Interviewer: The target is YhcF, a bacterial DNA-binding regulator of the GntR family, and the binder is a 90-residue miniprotein.

Target sequence: MDFDPMSPIWLQVVNRIKSSIVTGTIGPGEKLPGGRDLALQFSINPNTAARVYQELEREGLCETRRGMGTYVTENRETISALRAQMASEAADRFFRDLAALGMDHDDAIRFLNERKDTDHA

Starting binder: PPFSDAEIEELARFIISDGSDEGLRRFSYFLSRYASNPEFTLEDLRANLSRLYDYLKGHASPEQLERVRKALKEHQGDEAAEYFEELINR

Predicted structure:
């Protein structure tokens, strides 16, 4: 994984795992790698890997089952809310980026409506 | 050892040189090299923080030290930030 060195590494890994959860690549109730295996998968140190799991648990996206490991939440409403939040943040970035090009909100919406290759597959 | 004495000294100089963000940007890069290398241990980080503080001691302002501690907490968590606080209080 190519990391941005100016942003916390643990946060970038958290966001990658969140993307996997909301896309279903890692399903509800699925077992996550152990901390050492996570560290190897992402080429990060064990302390950083521990921070990743602490944050995912704080956000309610996984839970540690004593003696069994760490599991993605089975709460589909939580996963759906995370997807909605991530989509909203992406939309906000989109509008900010286009505003930097001199496009107001109506301009941006018009631009999206004019694109031929959106969603008609 | 992950960083040379020259690298640590240069980092310290940027941290204390002025009120600019350059020192903190360089510190963020330093922390990212640690975090993204599975061979670097917590002991390696602590050793490098101790060496960094040796250059900062008596030169960095309380405000500069607090910015370093805050960046440590943000990038590495409470344990690293607490270790740096212990160095300051010795």
């Amino acid at each position: 994984m190519d990391f941005d060195p100016m942003s916390p590494i643990w946060l970038q890994v958290v966001n990658r795992i969140k993307s996997s959860i909301v896309t279903g690549t890692i399903g509800p109730g699925e077992k996550l790698p152990g901390g050492r295996d996570l560290a190897l998968q992402f080429s990060i140190n064990p302390n950083t890997a521990a921070r990743v799991y602490q944050e995912l648990e704080r956000e309610g996206l996984c839970e540690t089952r004593r003696g069994m490991g760490t599991y993605v939440t089975e709460n589909r409403e939580t996963i759906s809310a995370l997807r909605a939040q991530m989509a909203s943040e992406a939309a906000d970035r989109f509008f900010r980026d286009l505003a930097a090009l001199g496009m107001d909100h109506d301009d941006a919406i018009r631009f999206l409506n004019e694109r031929k290759d959106t969603d008609h597959a | 050892p992950p960083f040379s004495d020259a690298e640590i000294e240069e980092l310290a100089r940027f941290i204390i040189s002025d009120g600019s963000d350059e020192g903190l940007r360089r510190f963020s890069y330093f922390l990212s090299r640690y975090a993204s290398n599975p061979e670097f241990t917590l002991e390696d980080l602590r050793a490098n923080l101790s060496r960094l503080y040796d250059y900062l001691k008596g030169h960095a302002s309380p405000e500069q030290l607090e910015r370093v501690r805050k960046a440590l907490k943000e990038h590495q968590g409470d344990e690293a930030a607490e270790y740096f606080e212990e160095l300051i209080n010795r």

Where is the site?

Designer: It spans the target's Phe3 to Trp10 and Ser43 to Arg51, both part loop and part helix. Every structure and binding effect here is computed, not measured. The starting binder has no reliable pose, so its contacts are unknown.

Interviewer: The first round changes binder Ala35 to Gly in helix 2 and Glu79 to Asp in helix 5. Does that strengthen binding?

Designer: No, predicted binding gets weaker, with no pose to explain why. The start remains the incumbent, our best so far.

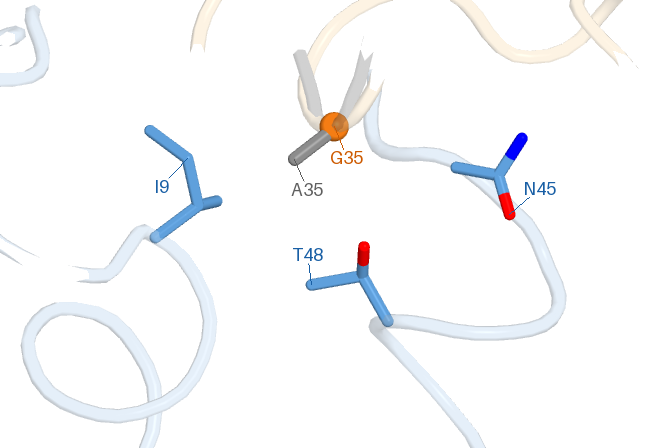
Ala35 to Gly near target Ile9, Asn45 and Thr48, with the old side chain gray, the new orange and target residues blue. Each close-up shows one of several predicted models, with close polar atoms joined by dashes; the text counts only contacts that most of the models share.

Interviewer: Does Glu79 to Arg make the binder stickier?

Designer: No, less sticky in the prediction. Reversing the charge leaves the placement uncertain.

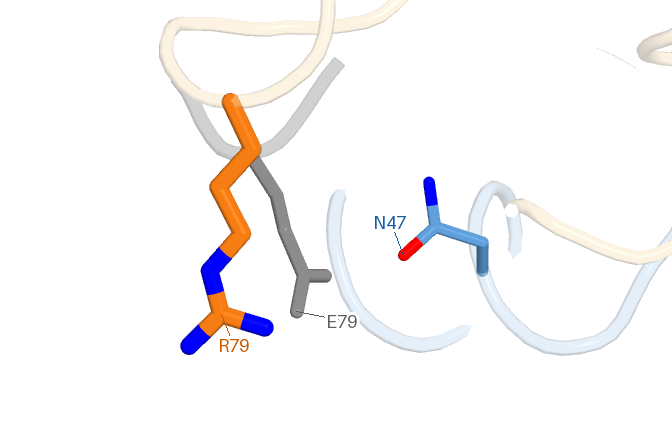
Glu79 to Arg near target Asn47.

Interviewer: Briefly: Tyr34 to Phe in helix 2, Glu74 to Asp in helix 4, and binding?

Designer: Little predicted effect, so neither is kept. A pose does emerge, with Phe34 against target Asn45 and backbone hydrogen bonds to Asn45 and Trp10.

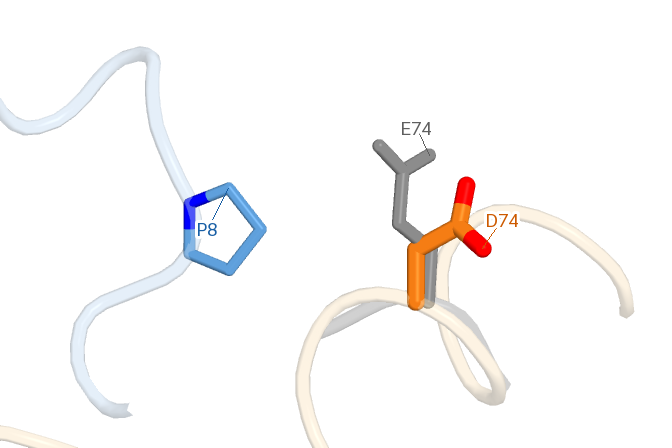
Glu74 to Asp near target Pro8.

Interviewer: How would binding shift with Tyr29 to Asn and Ser32 to Met, both in helix 2?

Designer: It would likely weaken. The model offers no dependable contacts to interpret.

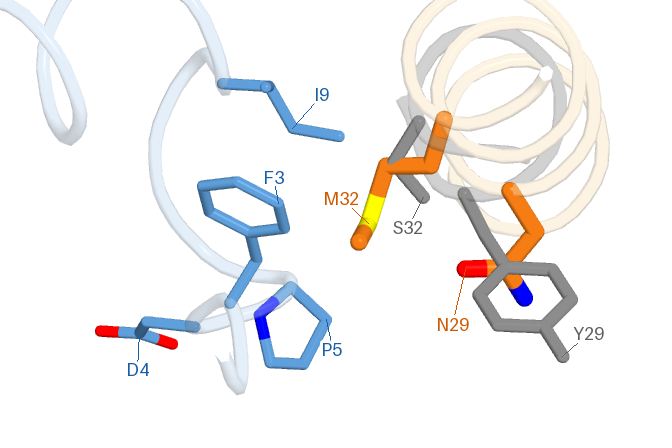
Ser32 to Met and Tyr29 to Asn near target Phe3, Pro5 and Ile9.

Interviewer: With Tyr29 to Val and Tyr34 to Leu, does it bind more tightly than the incumbent?

Designer: No, less tightly, by prediction. Two aromatic rings go at once, and the pose stays unresolved.

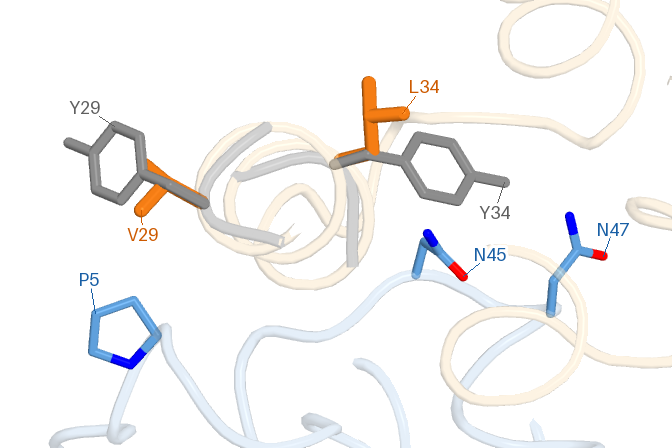
Tyr34 to Leu and Tyr29 to Val near target Pro5, Asn45 and Asn47.

Interviewer: Does Tyr34 to Asn alone strengthen binding?

Designer: No, computed binding weakens. This smaller polar side chain brings no settled pose either.

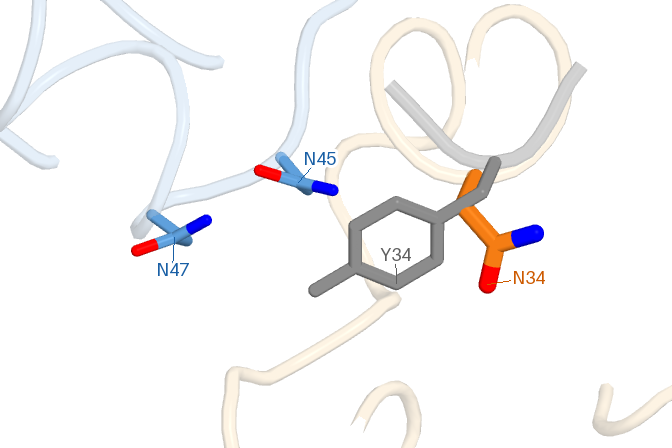
Tyr34 to Asn near target Asn45 and Asn47.

Interviewer: Does Ser36 to Ile, in helix 2, make it stickier?

Designer: Yes, predicted stickier, and it becomes the incumbent. The binder now has a defined pose, with Ile36 against target Phe3 and Ile9. Its branched hydrocarbon probably buries that greasy patch as serine cannot.

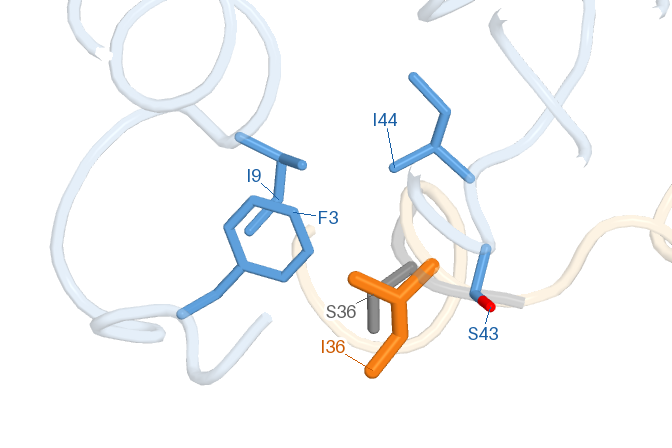
Ser36 to Ile near target Phe3, Ile9, Ser43 and Ile44.

Interviewer: Binder His75, in helix 4, rests on target Ser7 and Pro8. Briefly: His75 to Lys and binding?

Designer: The prediction is badly impaired, and the pose is lost. A flexible, charged chain may be a poor substitute for a ring against proline.

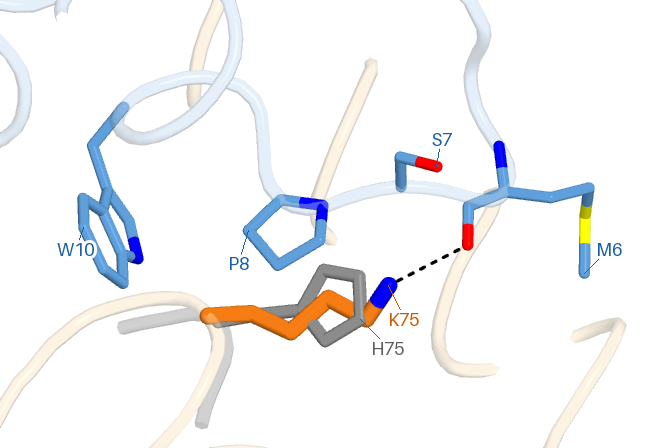
His75 to Lys near target Met6, Ser7, Pro8 and Trp10.

Interviewer: Binder Tyr29 touches target Pro5. How would binding shift with Tyr29 to Met plus His75 to Phe?

Designer: It would probably strengthen, and both are kept. Met29 reaches target Pro5 and Met6. Phe75 covers Met6, Ser7 and Pro8, with a backbone hydrogen bond to Trp10, while binder Ala35 gains Thr48. Extra nonpolar cover on Met6 may help, though the mutations share the credit.

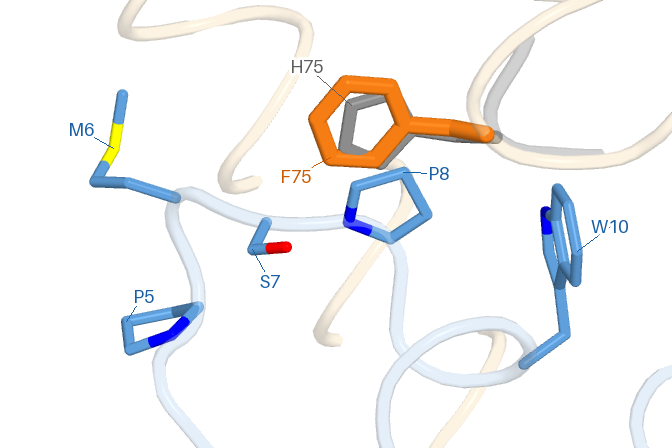
His75 to Phe near target Met6, Ser7, Pro8 and Trp10.

Interviewer: Binder Ser32 hydrogen-bonds to target Pro5's backbone and touches Pro5 and Ile9. Loop residue Asn37 has a backbone bond to target Asn45. Do Ser32 to Asn and Asn37 to Asp tighten binding?

Designer: No, it is modelled about as tight, so the incumbent stays. Asp37 retains its bond, and Asn32 adds bonds to the backbone of target Ser7 and Ile9. Lost packing on Pro5, Met6 and Thr48 may cancel that gain.

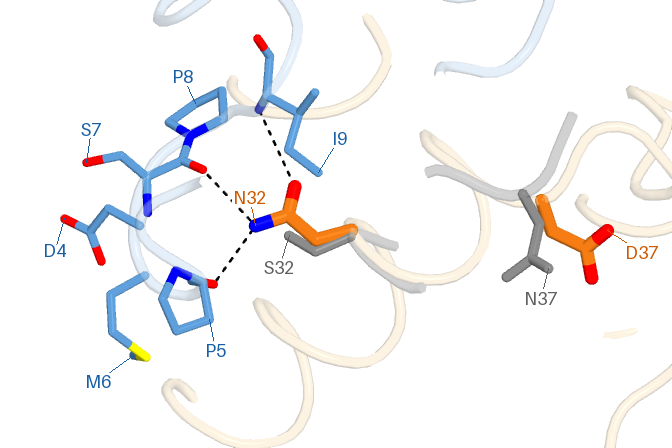
Ser32 to Asn and Asn37 to Asp, with target Asp4 through Ile9.

Interviewer: Binder Ser28 grazes target Pro5 and Met6, while Ala71 and Asp78 make no lasting contact. Do Ser28 to Met, Ala71 to Ile and Asp78 to Pro strengthen binding?

Designer: Yes, predicted binding strengthens, and all three stay. Met28 lies against target Met6, Ile71 remains off the interface, and Pro78 brushes Arg51, though Ala35 loses its packing on Thr48. The methionine pairing is a plausible cause, but isn't tested alone.

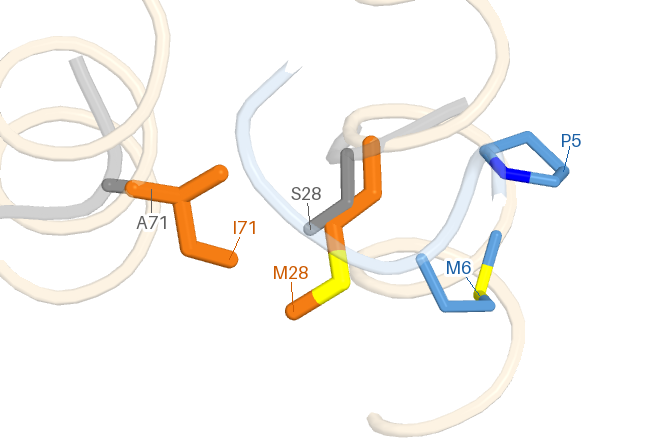
Ser28 to Met and Ala71 to Ile, with target Pro5 and Met6.

Interviewer: Binder Arg25 leans on target Met6, Ser32 holds Pro5, and Leu72 has no steady partner. Do Arg25 to Glu, Ser32 to Asn and Leu72 to Val make it stickier?

Designer: No, predicted less sticky. Glu25 still meets Met6 and Asn32 makes its extra bonds, but binder Tyr34 no longer packs against target Asn45. More hydrogen bonds need not mean a better interface.

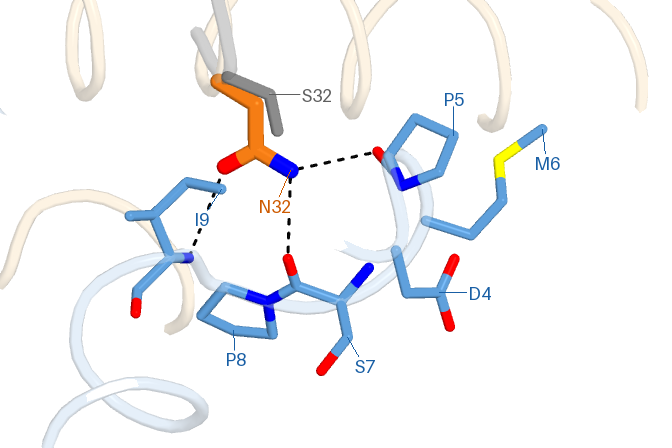
Ser32 to Asn with target Asp4 through Ile9.

Interviewer: Ser32, Asn37 and Phe75 hold target Pro5, Asn45 and Met6 through Pro8, respectively. Briefly: Ser32 to Met, Asn37 to Ser, Phe75 to Leu, and binding?

Designer: Severely impaired in the model, with no trustworthy pose. Losing serine's hydroxyl or phenylalanine's ring could each matter.

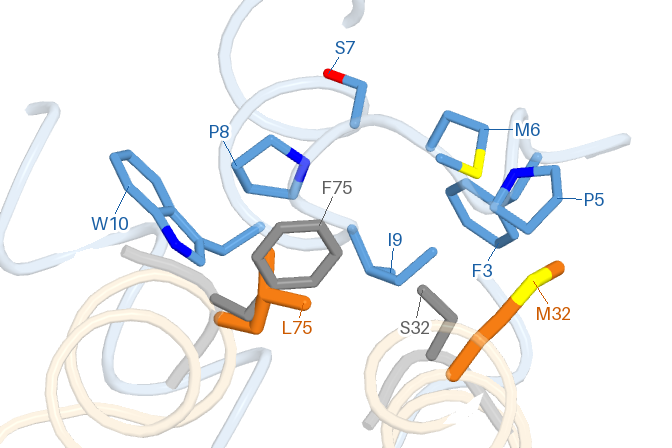
Phe75 to Leu and Ser32 to Met near target Pro5 through Trp10.

Interviewer: Binder Ala35 touches target Ile9 and makes backbone bonds to Asn45 and Thr48. Leu42, in helix 3, skims target Asn47, and Gln76 has no stable contact. How would binding shift with Ala35 to Thr, Leu42 to His and Gln76 to Glu?

Designer: It would likely weaken sharply. Thr35 touches Ile9 and Thr48, while His42 and Glu76 only graze the target. Binder Ile36 loses Ile9, and Asn37 its bond to Asn45. Threonine's bulk may push its neighbours away.

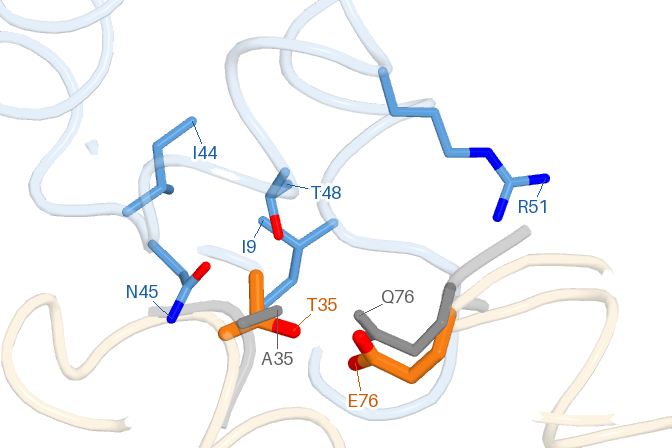
Ala35 to Thr and Gln76 to Glu near target Ile9, Asn45, Thr48 and Arg51.

Interviewer: With just Ala35 to Gly at that spot, does it bind more tightly?

Designer: No, far less tightly, by prediction. Both backbone bonds survive, but the contact with target Ile9 disappears. Alanine's methyl probably fills a small gap, and glycine may also loosen the helix.

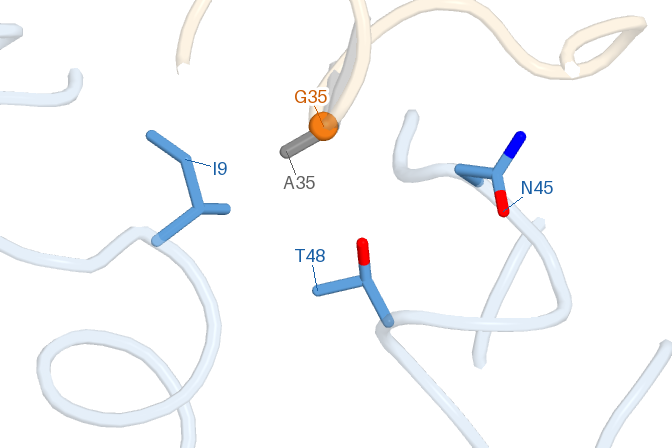
Ala35 to Gly near target Ile9, Asn45 and Thr48.

Interviewer: Arg25 touches target Met6. In the binder's loop, Phe40 has a backbone bond to target Asn45, which Thr41 brushes. Do Arg25 to Phe, Phe40 to Leu and Thr41 to Ser strengthen binding?

Designer: No, predicted binding gets much weaker. The pose becomes unreliable, so no single cause stands out.

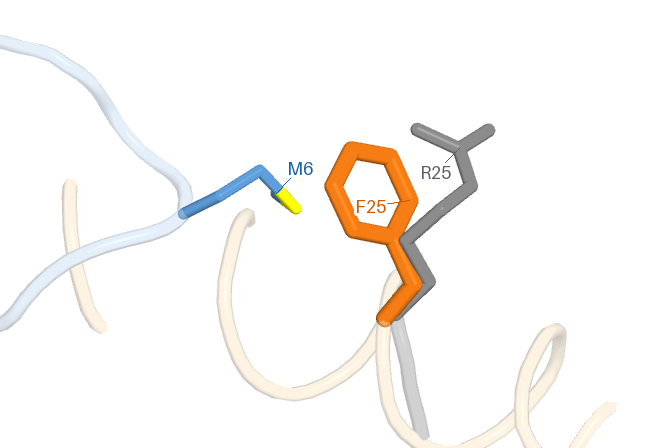
Arg25 to Phe near target Met6, laid onto the earlier design's pose.

Interviewer: Tyr34 lies against target Asn45 and hydrogen-bonds to Asn47, which Leu42 skims. Do Tyr34 to Ala and Leu42 to Gln make it stickier?

Designer: Yes, predicted stickier, giving a new incumbent. Ala34 makes a backbone bond to Asn45, Gln42 settles against Asn47, and Ala35 trades its Thr48 bond for packing. Binder Asn37 loses its Asn45 bond, and Glu74 its contact with target Pro8. Glutamine may suit this polar patch once the ring is gone, but shrinking position 34 to Asn fared worse earlier, so size alone is no explanation.

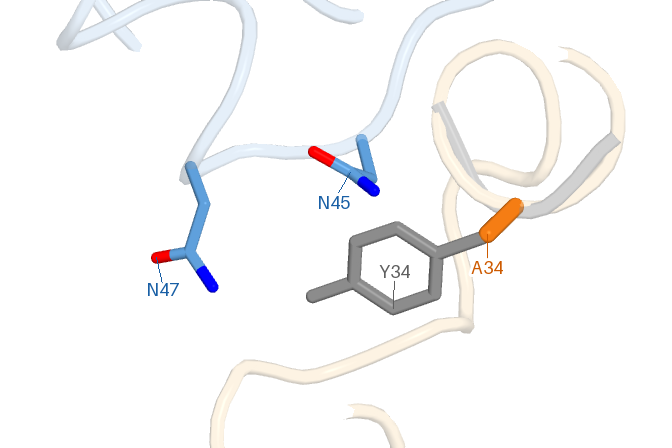
Tyr34 to Ala near target Asn45 and Asn47.

Interviewer: Asn37 and Gln76 now graze target Asn45 and Arg51, and Phe75 covers Met6 through Pro8. Briefly: Asn37 to His, Phe75 to Ile, Gln76 to Asp, and binding?

Designer: Greatly impaired, the model says, and the pose is gone. Every variant without a ring at 75 has lost it, though only lysine was tried alone.

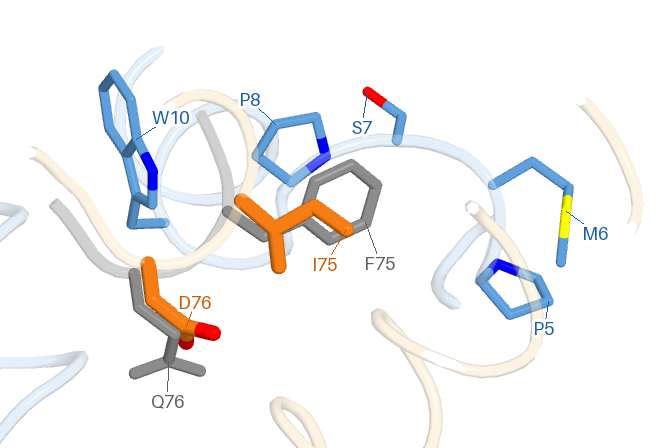
Phe75 to Ile and Gln76 to Asp, with target Pro5 through Pro8 and Trp10, laid onto the earlier design's pose.

Interviewer: Ser32 still bonds to target Pro5's backbone and touches Ile9. How would binding shift with Ser32 to Ile?

Designer: It would likely weaken drastically, and no clear pose remains. Isoleucine's side chain cannot donate that hydrogen bond, whereas serine's and asparagine's can.

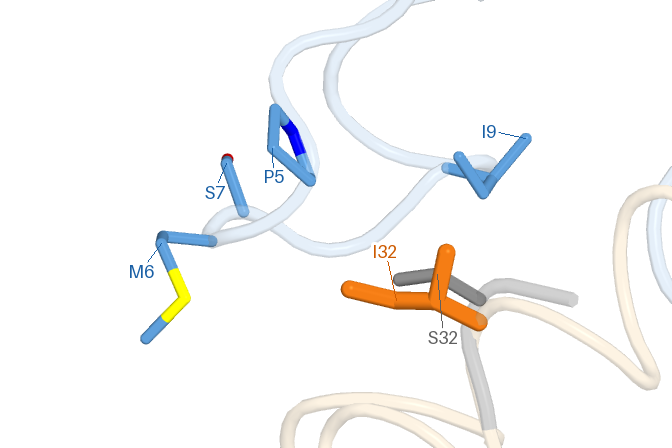
Ser32 to Ile near target Pro5, Met6, Ser7 and Ile9.

Interviewer: Which design is best overall?

Designer: The incumbent carrying Met28, Met29, Ala34, Ile36, Gln42, Ile71, Phe75 and Pro78. Its modelled interface is confident, and its predicted binding is far better than the start's.

Final binder: PPFSDAEIEELARFIISDGSDEGLRRFMMFLSRAAINPEFTQEDLRANLSRLYDYLKGHASPEQLERVRKILKEFQGPEAAEYFEELINR

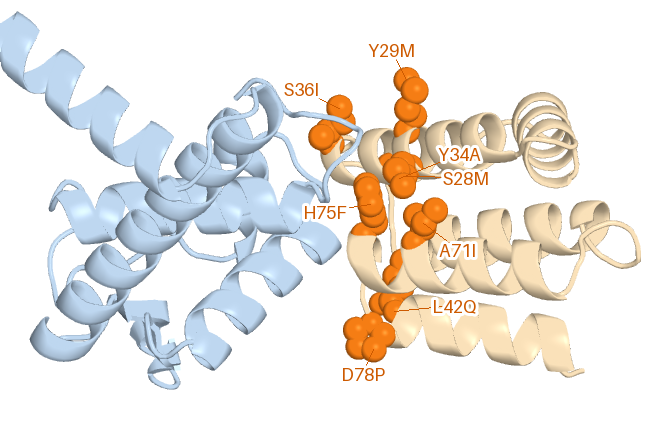
The final complex, with the target pale blue, the binder pale orange and side chains that differ from the start as orange spheres.

Interviewer: What does this target want from a binder?

Designer: The predictions favor nonpolar cover for its N-terminal stretch: binder Ile36 on target Phe3 and Ile9, Met28 and Met29 joining Arg25 around Met6, and an aromatic ring at 75 over Met6 through Pro8. They favor a small hydrogen-bond donor at binder position 32, facing Pro5's backbone, and alanine at 35 against Ile9 and Thr48. Backbone bonds from binder 34 and 35 hold target Asn45, and those from 74 and 75 hold Trp10. Gln42, paired with Ala34, suits target Asn47.

They disfavor greasy side chains at 32, glycine at 35 and lysine at 75. Threonine at 35 and leucine or isoleucine at 75 also look risky, though those appear only alongside other mutations.